Student: How does a binder grip a site crowded with acidic side chains, which water already solvates well? The target is a MoaD/ThiS family protein from Actinomycetota, and the binder is a nanobody, numbered sequentially.

Target: MIVKLRNPSRDVEVEGPALVSVVLEKLEINRESVLVIRNGEIIPNDTRLEDDDVIEIRPVISGGAFGPDPREASPHVGSEVPEP

Starting binder: QVQLQESGGGLVQPGSSLRLSCAASGFTFDEYYMHWVRQAPGKGPEWVSIINKSGTATNYATSVKGRFSISRDNPSKTLYLQMNSLRPEDSAVYYCARRNRGGVAEIEDAGSFAYRGQGTQVTVSS

Predicted complex (target, then binder):
Amino acid sequence: MIVKLRNPSRDVEVEGPALVSVVLEKLEINRESVLVIRNGEIIPNDTRLEDDDVIEIRPVISGGAFGPDPREASPHVGSEVPEP
Amino acid sequence: QVQLQESGGGLVQPGSSLRLSCAASGFTFDEYYMHWVRQAPGKGPEWVSIINKSGTATNYATSVKGRFSISRDNPSKTLYLQMNSLRPEDSAVYYCARRNRGGVAEIEDAGSFAYRGQGTQVTVSS
Repeated sequence: MIVKLRNPSRDVEVEGPALVSVVLEKLEINRESVLVIRNGEIIPNDTRLEDDDVIEIRPVISGGAFGPDPREASPHVGSEVPEP
Repeated sequence: QVQLQESGGGLVQPGSSLRLSCAASGFTFDEYYMHWVRQAPGKGPEWVSIINKSGTATNYATSVKGRFSISRDNPSKTLYLQMNSLRPEDSAVYYCARRNRGGVAEIEDAGSFAYRGQGTQVTVSS
């Protein structure tokens, strides 16, 4: 599968099929720090990816952007990740 | 015994087109992403293009985007590179290439290929 990364922008080839979580582990990416996007939609970490899939991995926090902040200085996006 | 054999290179004038072919054998061709890589005299290898297993997704180096087109024919185990609007800076030996399975590689890392052919020379000169 083709994995599009940011900061810096680069593309990575990763063998599939695999779960999103497995791909993130192979790339040494903290699953809590990113959103995974397929076909313009955010997908959960337990999604199975096919070898011909193309995904984008976007940081939740980027320079000058939102971070996890209890002061709520920035609005949350409209989607919430369910907590256990 | 993986074998890759490139052909279709030559000496051409700027603005010309060439079509490179790569005949593959000794592996299940349609189970691998395929690449084109080139190496000019006195330079390191440069990644040119990638195509997925089915031929439905492609990408290109910025230097060739809009001029080059990668394609594949899985039944004949053949990879192609259509090169249009050739420039003197496109002069290089062109290789088709394949990585090993199970790894993680940056697509533009031209030094990470496990297999490539003997190459075909493309020379663009007036």

Tutor: Its contacts must repay the cost of displacing that water. Every structure and outcome here is computed, and none is measured. Each trial modifies the baseline, the best design so far.

Student: The first trial combines Y33->D and A105->Y. Binder Y33 touches target M1, I2, E13 and D51, while A105 pairs backbones with target E13. Does the variant bind more or less avidly?

Tutor: Apparently neither; predicted binding looks unchanged, and the baseline stays. Y105 keeps the backbone bond, while D33 puts a like charge beside target E13. Opposing effects could be cancelling.

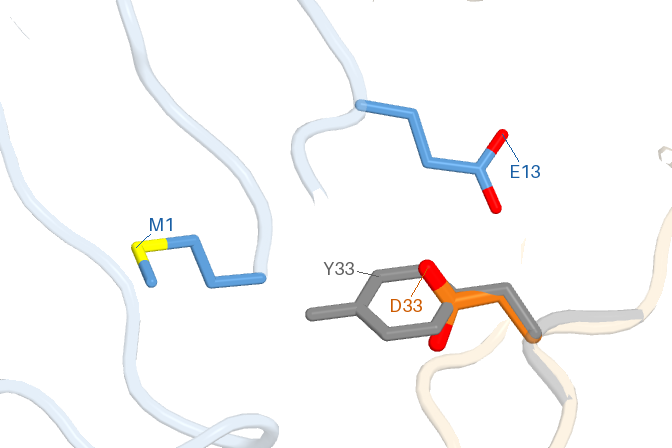
Y33->D near target M1 and E13, with the old side chain gray, the new one orange and target residues blue. Here and below, any dashes link polar atoms that lie close in one sampled model; the discussion ignores those that don't recur across predictions.

Student: In CDR3, R101 forms a salt bridge with target E15, which the G102 backbone also hydrogen-bonds. What is the impact of R101->Y with G102->Y?

Tutor: Negative, the predictions suggest. No reliable pose emerges, but losing the charge partner of E15, or the flexibility of glycine, may be responsible.

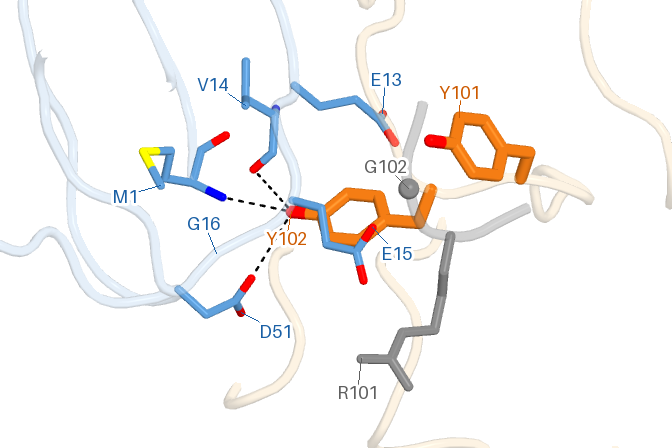
R101->Y and G102->Y near target E13, V14, E15 and G16.

Student: R101->D and A105->P alter the partners of target E15 and the E13 backbone. Would this variant outcompete the baseline?

Tutor: No, it is expected to lose, and its placement is uncertain. Aspartate could repel E15, and proline lacks the amide hydrogen used in backbone pairing.

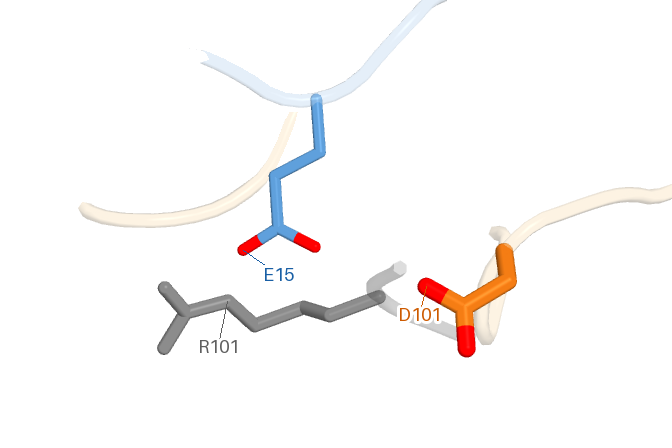
R101->D beside target E15.

Student: Does A105->Y alone, at that backbone contact with target E13, favor or disfavor binding?

Tutor: It favors predicted binding and joins the baseline. The same backbone bond persists, so the contacts don't explain the gain. The result does suggest that Y33->D offset this benefit earlier.

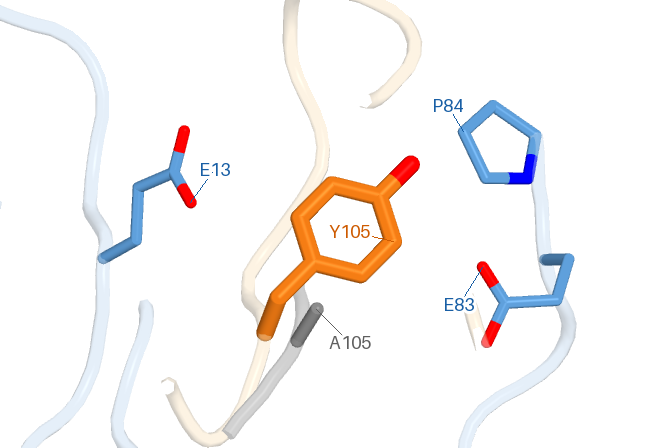
A105->Y with target E13, E83 and P84.

Student: In CDR2, N52 hydrogen-bonds to target D52, and K53 forms salt bridges with target E15 and D51. Do N52->S and K53->R weaken or strengthen the grip?

Tutor: They strengthen the modelled grip greatly, and both carry forward. Those contacts survive, R53 adds a hydrogen bond to the target's G16 backbone, and binder A57 settles against target D52. Arginine's broad guanidinium group may reach more partners, though neither substitution is tested alone.

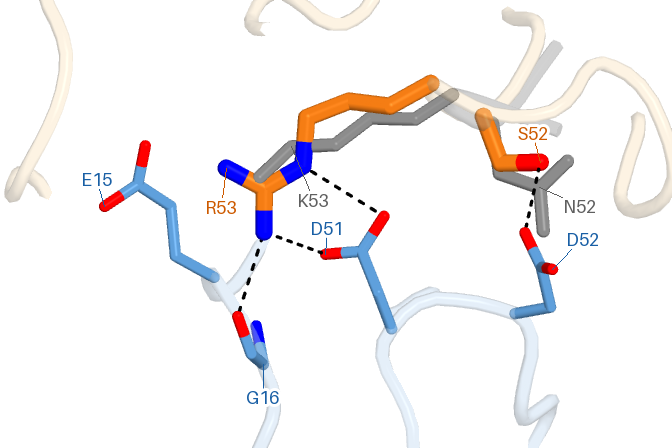
N52->S and K53->R among target E15, G16, D51 and D52.

Student: Next, R53->K alters that network, and S54->Y replaces a serine hydrogen-bonded to target D52. Is binding more or less avid?

Tutor: Less avid, by prediction. K53 lacks the bridge to target E15, and Y54 lies against target D51 and D52, bonding to D52 through its backbone. The ring may suit this spot less than a small hydroxyl does.

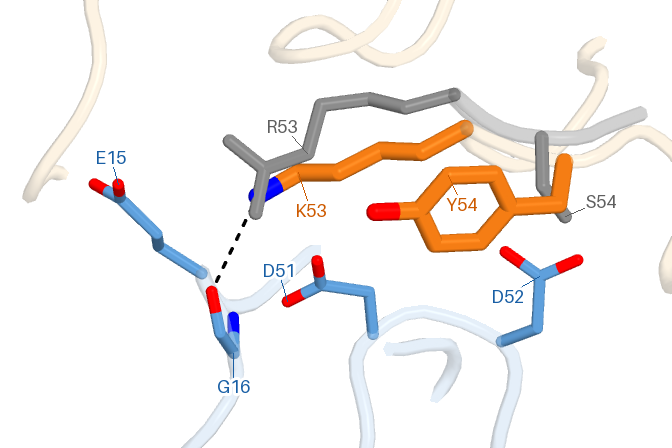
R53->K and S54->Y among target E15, G16, D51 and D52.

Student: Binder S54 and T56 both hydrogen-bond to target D52. How would you describe the impact of S54->H with T56->Y?

Tutor: Most likely negative, as computed. Both rings rest against D52 without those bonds, probably shielding its carboxylate from water with little compensation.

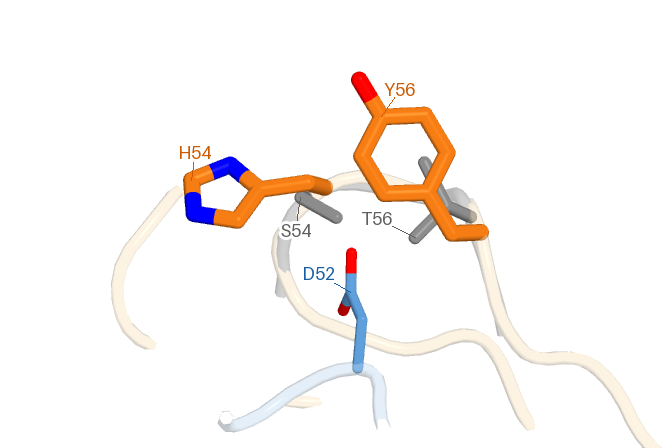
S54->H and T56->Y around target D52.

Student: Binder I50 touches target E13, while R53 engages target E15, G16 and D51. Would I50->S with R53->Y outcompete the baseline?

Tutor: No, it is predicted to lose by a wide margin, with no dependable pose. Removing hydrophobic support and a positive charge together may be the cause.

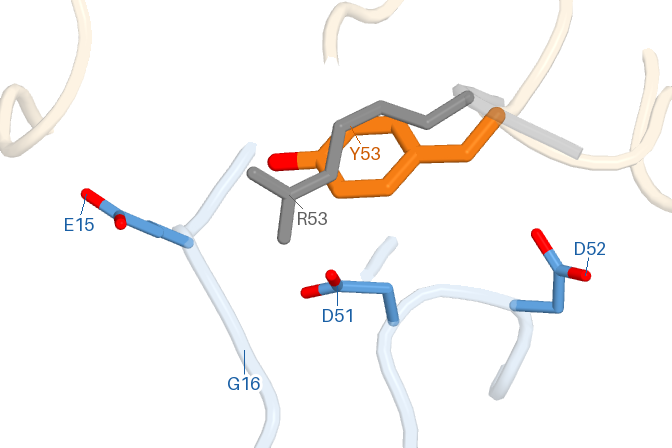
R53->Y near target E15, G16, D51 and D52.

Student: Does R101->G, at the salt bridge to target E15, favor or disfavor binding?

Tutor: It strongly disfavors modelled binding. Glycine hardly reaches E15. Since this substitution stands alone, it suggests that the side-chain contact matters, although a floppier loop could contribute.

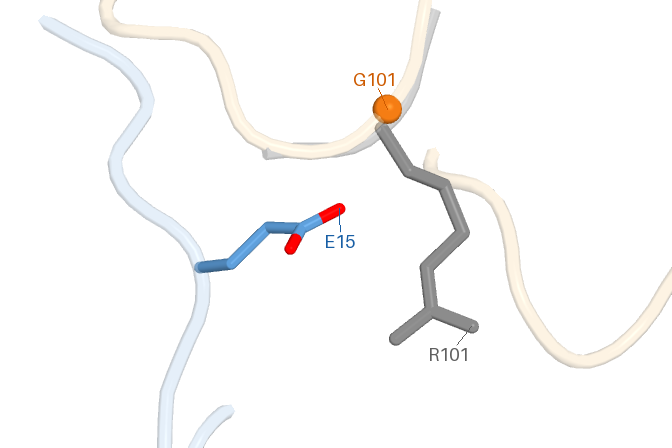
R101->G beside target E15.

Student: Binder H35 hydrogen-bonds to target E13, and A57 touches target D52. Do H35->Y and A57->P weaken or strengthen the grip?

Tutor: They strengthen it in the predictions, giving a new baseline. Y35 keeps the E13 bond, and P57 touches target I2 and V54 as well as D52, although binder I50 and S52 lose contacts. Added nonpolar packing may help, but either substitution could be responsible.

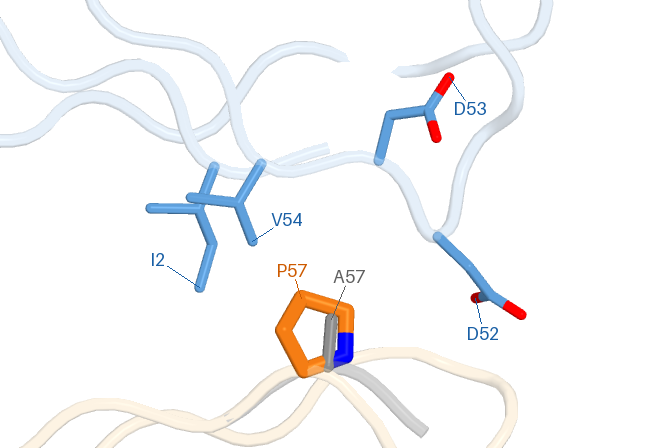
A57->P near target I2, D52, D53 and V54.

Student: Binder V104 rests against target V14, and Y105 pairs backbones with target E13. After V104->F and Y105->F, is binding more or less avid?

Tutor: Less avid, it seems from the predictions. F104 additionally reaches target K26 and L27, and F105 keeps the backbone bond, so the contacts leave the loss unexplained.

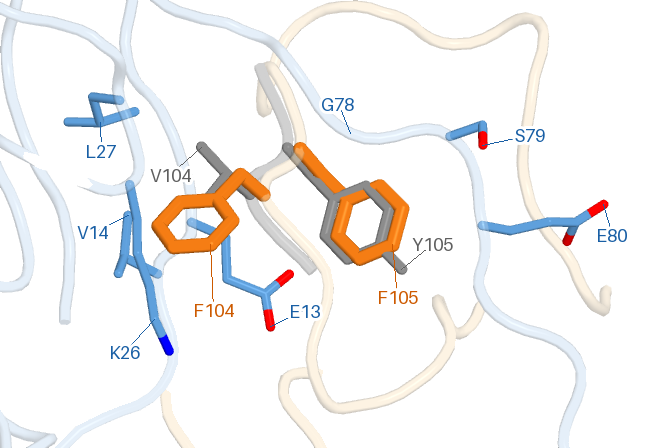
V104->F and Y105->F with target E13, V14, K26 and L27.

Student: Binder P57 touches target I2, D52 and V54, and R101 pairs with target E15. What impact do P57->Y and R101->H have?

Tutor: A negligible one is expected, so the baseline stands. Y57 touches I2 and V54 and hydrogen-bonds to target D11, while H101 hydrogen-bonds to E15. These contacts may roughly replace those lost.

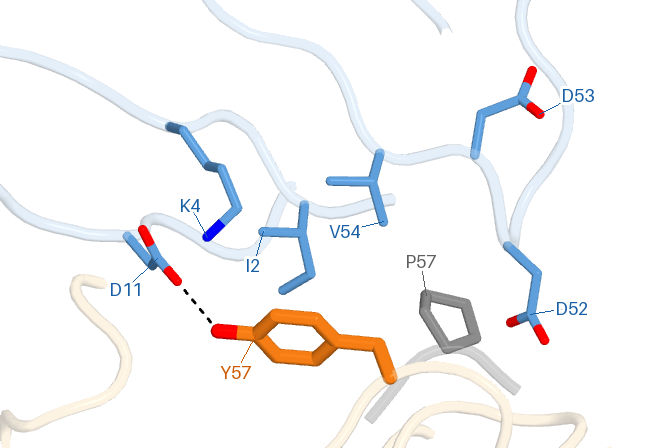
P57->Y near target I2, D11, D52 and V54.

Student: The binder's G102 backbone bonds to target E15, and G103 only grazes target E13 through E15. Would G102->I with G103->R outcompete the baseline?

Tutor: No, its computed binding is far weaker. Neither new residue holds a steady target contact. The loop may need glycine's small size or unusual backbone angles, even when the replacement offers positive charge.

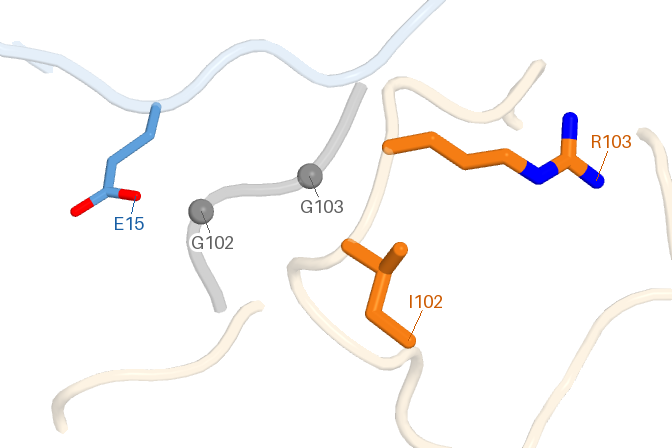
G102->I and G103->R near target E15.

Student: Binder Y35 hydrogen-bonds to target E13, and T56 now just brushes target D52. Do Y35->K and T56->R favor or disfavor binding?

Tutor: They heavily disfavor it in the predictions, leaving no trustworthy pose. Perhaps these long cations cannot align with the acids well enough to repay shedding their water.

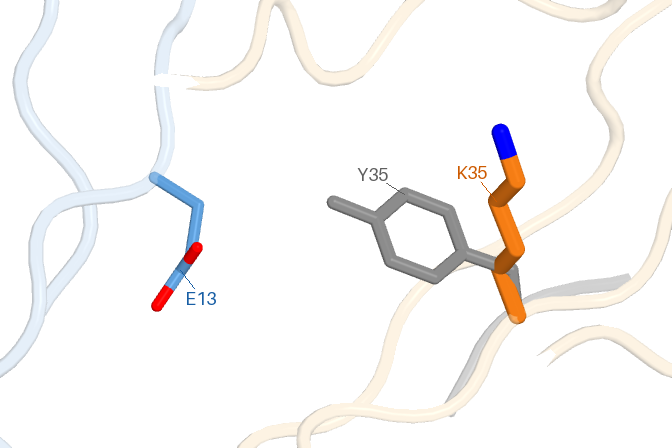
Y35->K beside target E13.

Student: Does S54->R, at the hydrogen bond to target D52, weaken or strengthen the grip?

Tutor: Neither; the modelled grip is essentially unchanged, and serine stays. R54 forms a salt bridge with D52, but immobilizing a long, hydrated side chain may consume any benefit.

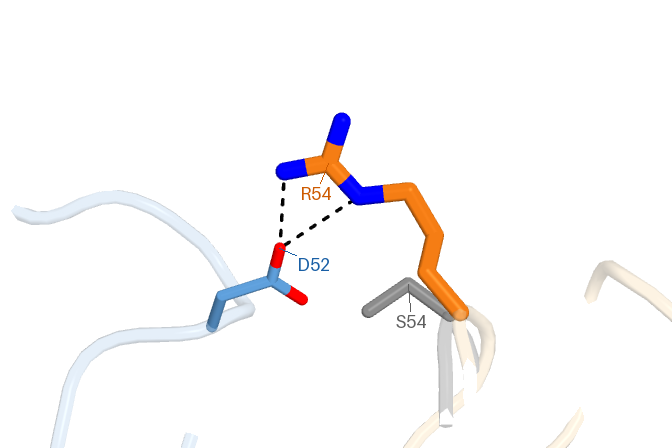
S54->R beside target D52.

Student: After R53->L, replacing the partner of target E15, G16 and D51, is binding more or less avid?

Tutor: Less avid, as predicted. Leucine still touches D51 but loses the salt bridges and the G16 bond, suggesting that packing cannot replace charge here.

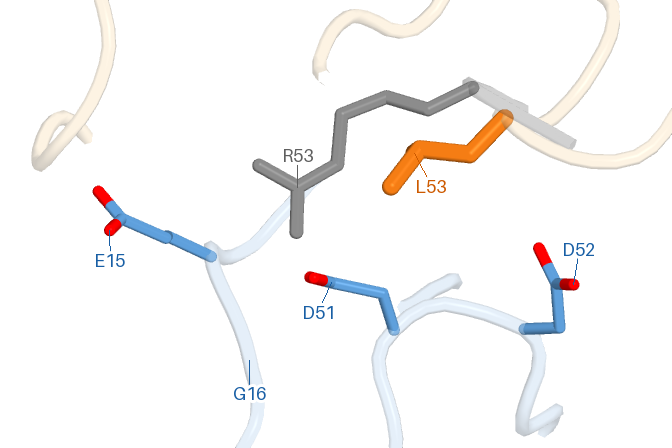
R53->L among target E15, G16, D51 and D52.

Student: Binder E106 forms a salt bridge with target R10. I107 nestles against target I2 and D11 through E13, pairing backbones with D11. What is the impact of E106->N with I107->Y?

Tutor: Strongly negative, by prediction, with no reliable pose. Asparagine gives up the charge pair, and tyrosine may be too bulky to let the backbones meet.

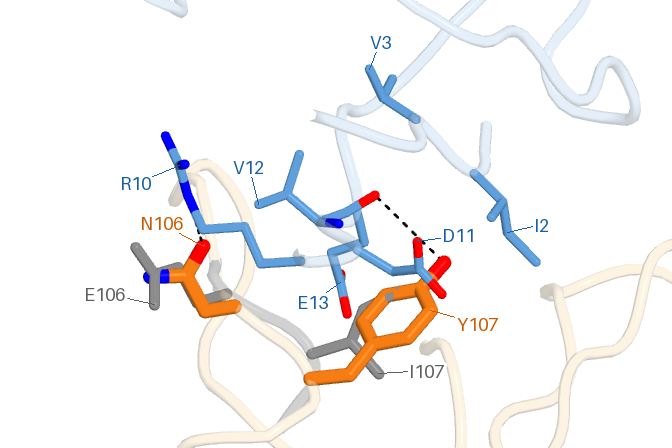
E106->N and I107->Y near target I2, R10, D11, V12 and E13.

Student: Binder R53 engages target E15, G16 and D51, and P57 touches target I2, D52 and V54. Would R53->K with P57->V outcompete the baseline?

Tutor: Plausibly not; they look evenly matched in the predictions, so the baseline holds. K53 keeps both salt bridges without the G16 bond, and V57 touches D52 and V54. Preserving charge and nonpolar packing may be enough.

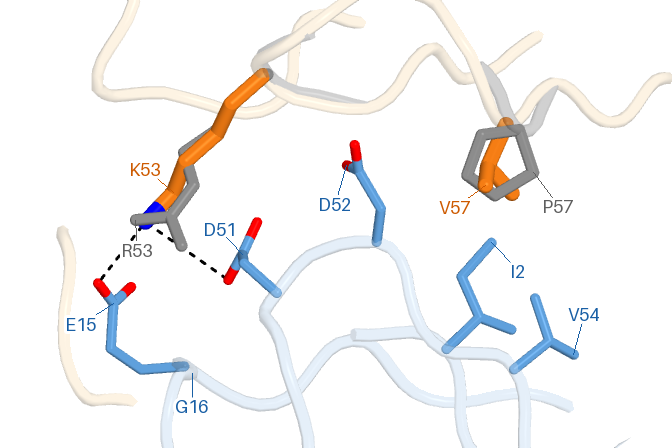
R53->K and P57->V with target I2, E15, G16, D51, D52 and V54.

Student: Which design comes out best overall?

Tutor: The one carrying H35->Y, N52->S, K53->R, A57->P and A105->Y. It is predicted to bind far better than the start, with moderate confidence in its interface.

Its sequence is: QVQLQESGGGLVQPGSSLRLSCAASGFTFDEYYMYWVRQAPGKGPEWVSIISRSGTPTNYATSVKGRFSISRDNPSKTLYLQMNSLRPEDSAVYYCARRNRGGVYEIEDAGSFAYRGQGTQVTVSS

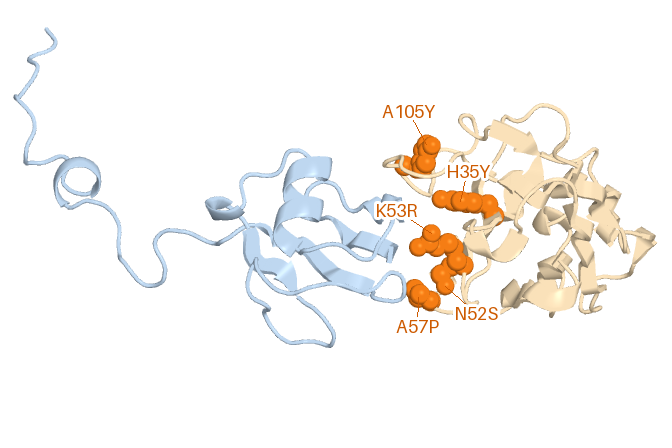
The final complex, with the target pale blue, the binder pale orange and side chains that differ from the start as orange spheres.

Student: What does this target want from a binder?

Tutor: The predictions favor well-placed partners for its acids. That means a cation at binder position 53, spanning target E15 and D51, and a side chain at 101 that bonds to E15, either arginine or possibly histidine. Binder Y33, Y35, S54 and N59 supply hydrogen bonds to target D51, E13, D52 and D11, respectively.

They also favor CDR3 lying along the target's strand, with binder Y105 and I107 pairing backbones and E106 meeting target R10. At binder position 57, proline packs near target V54, and valine or tyrosine appears tolerable.

The predictions argue against stripping the polar side chains from binder positions 53 and 101. Less certainly, because the substitutions come in pairs, they discourage an acid at 33, rings at 54, bulk at 102 through 104, and tyrosine at 107. Extra positive charge brings no predicted gain in these trials, acidic as the site is.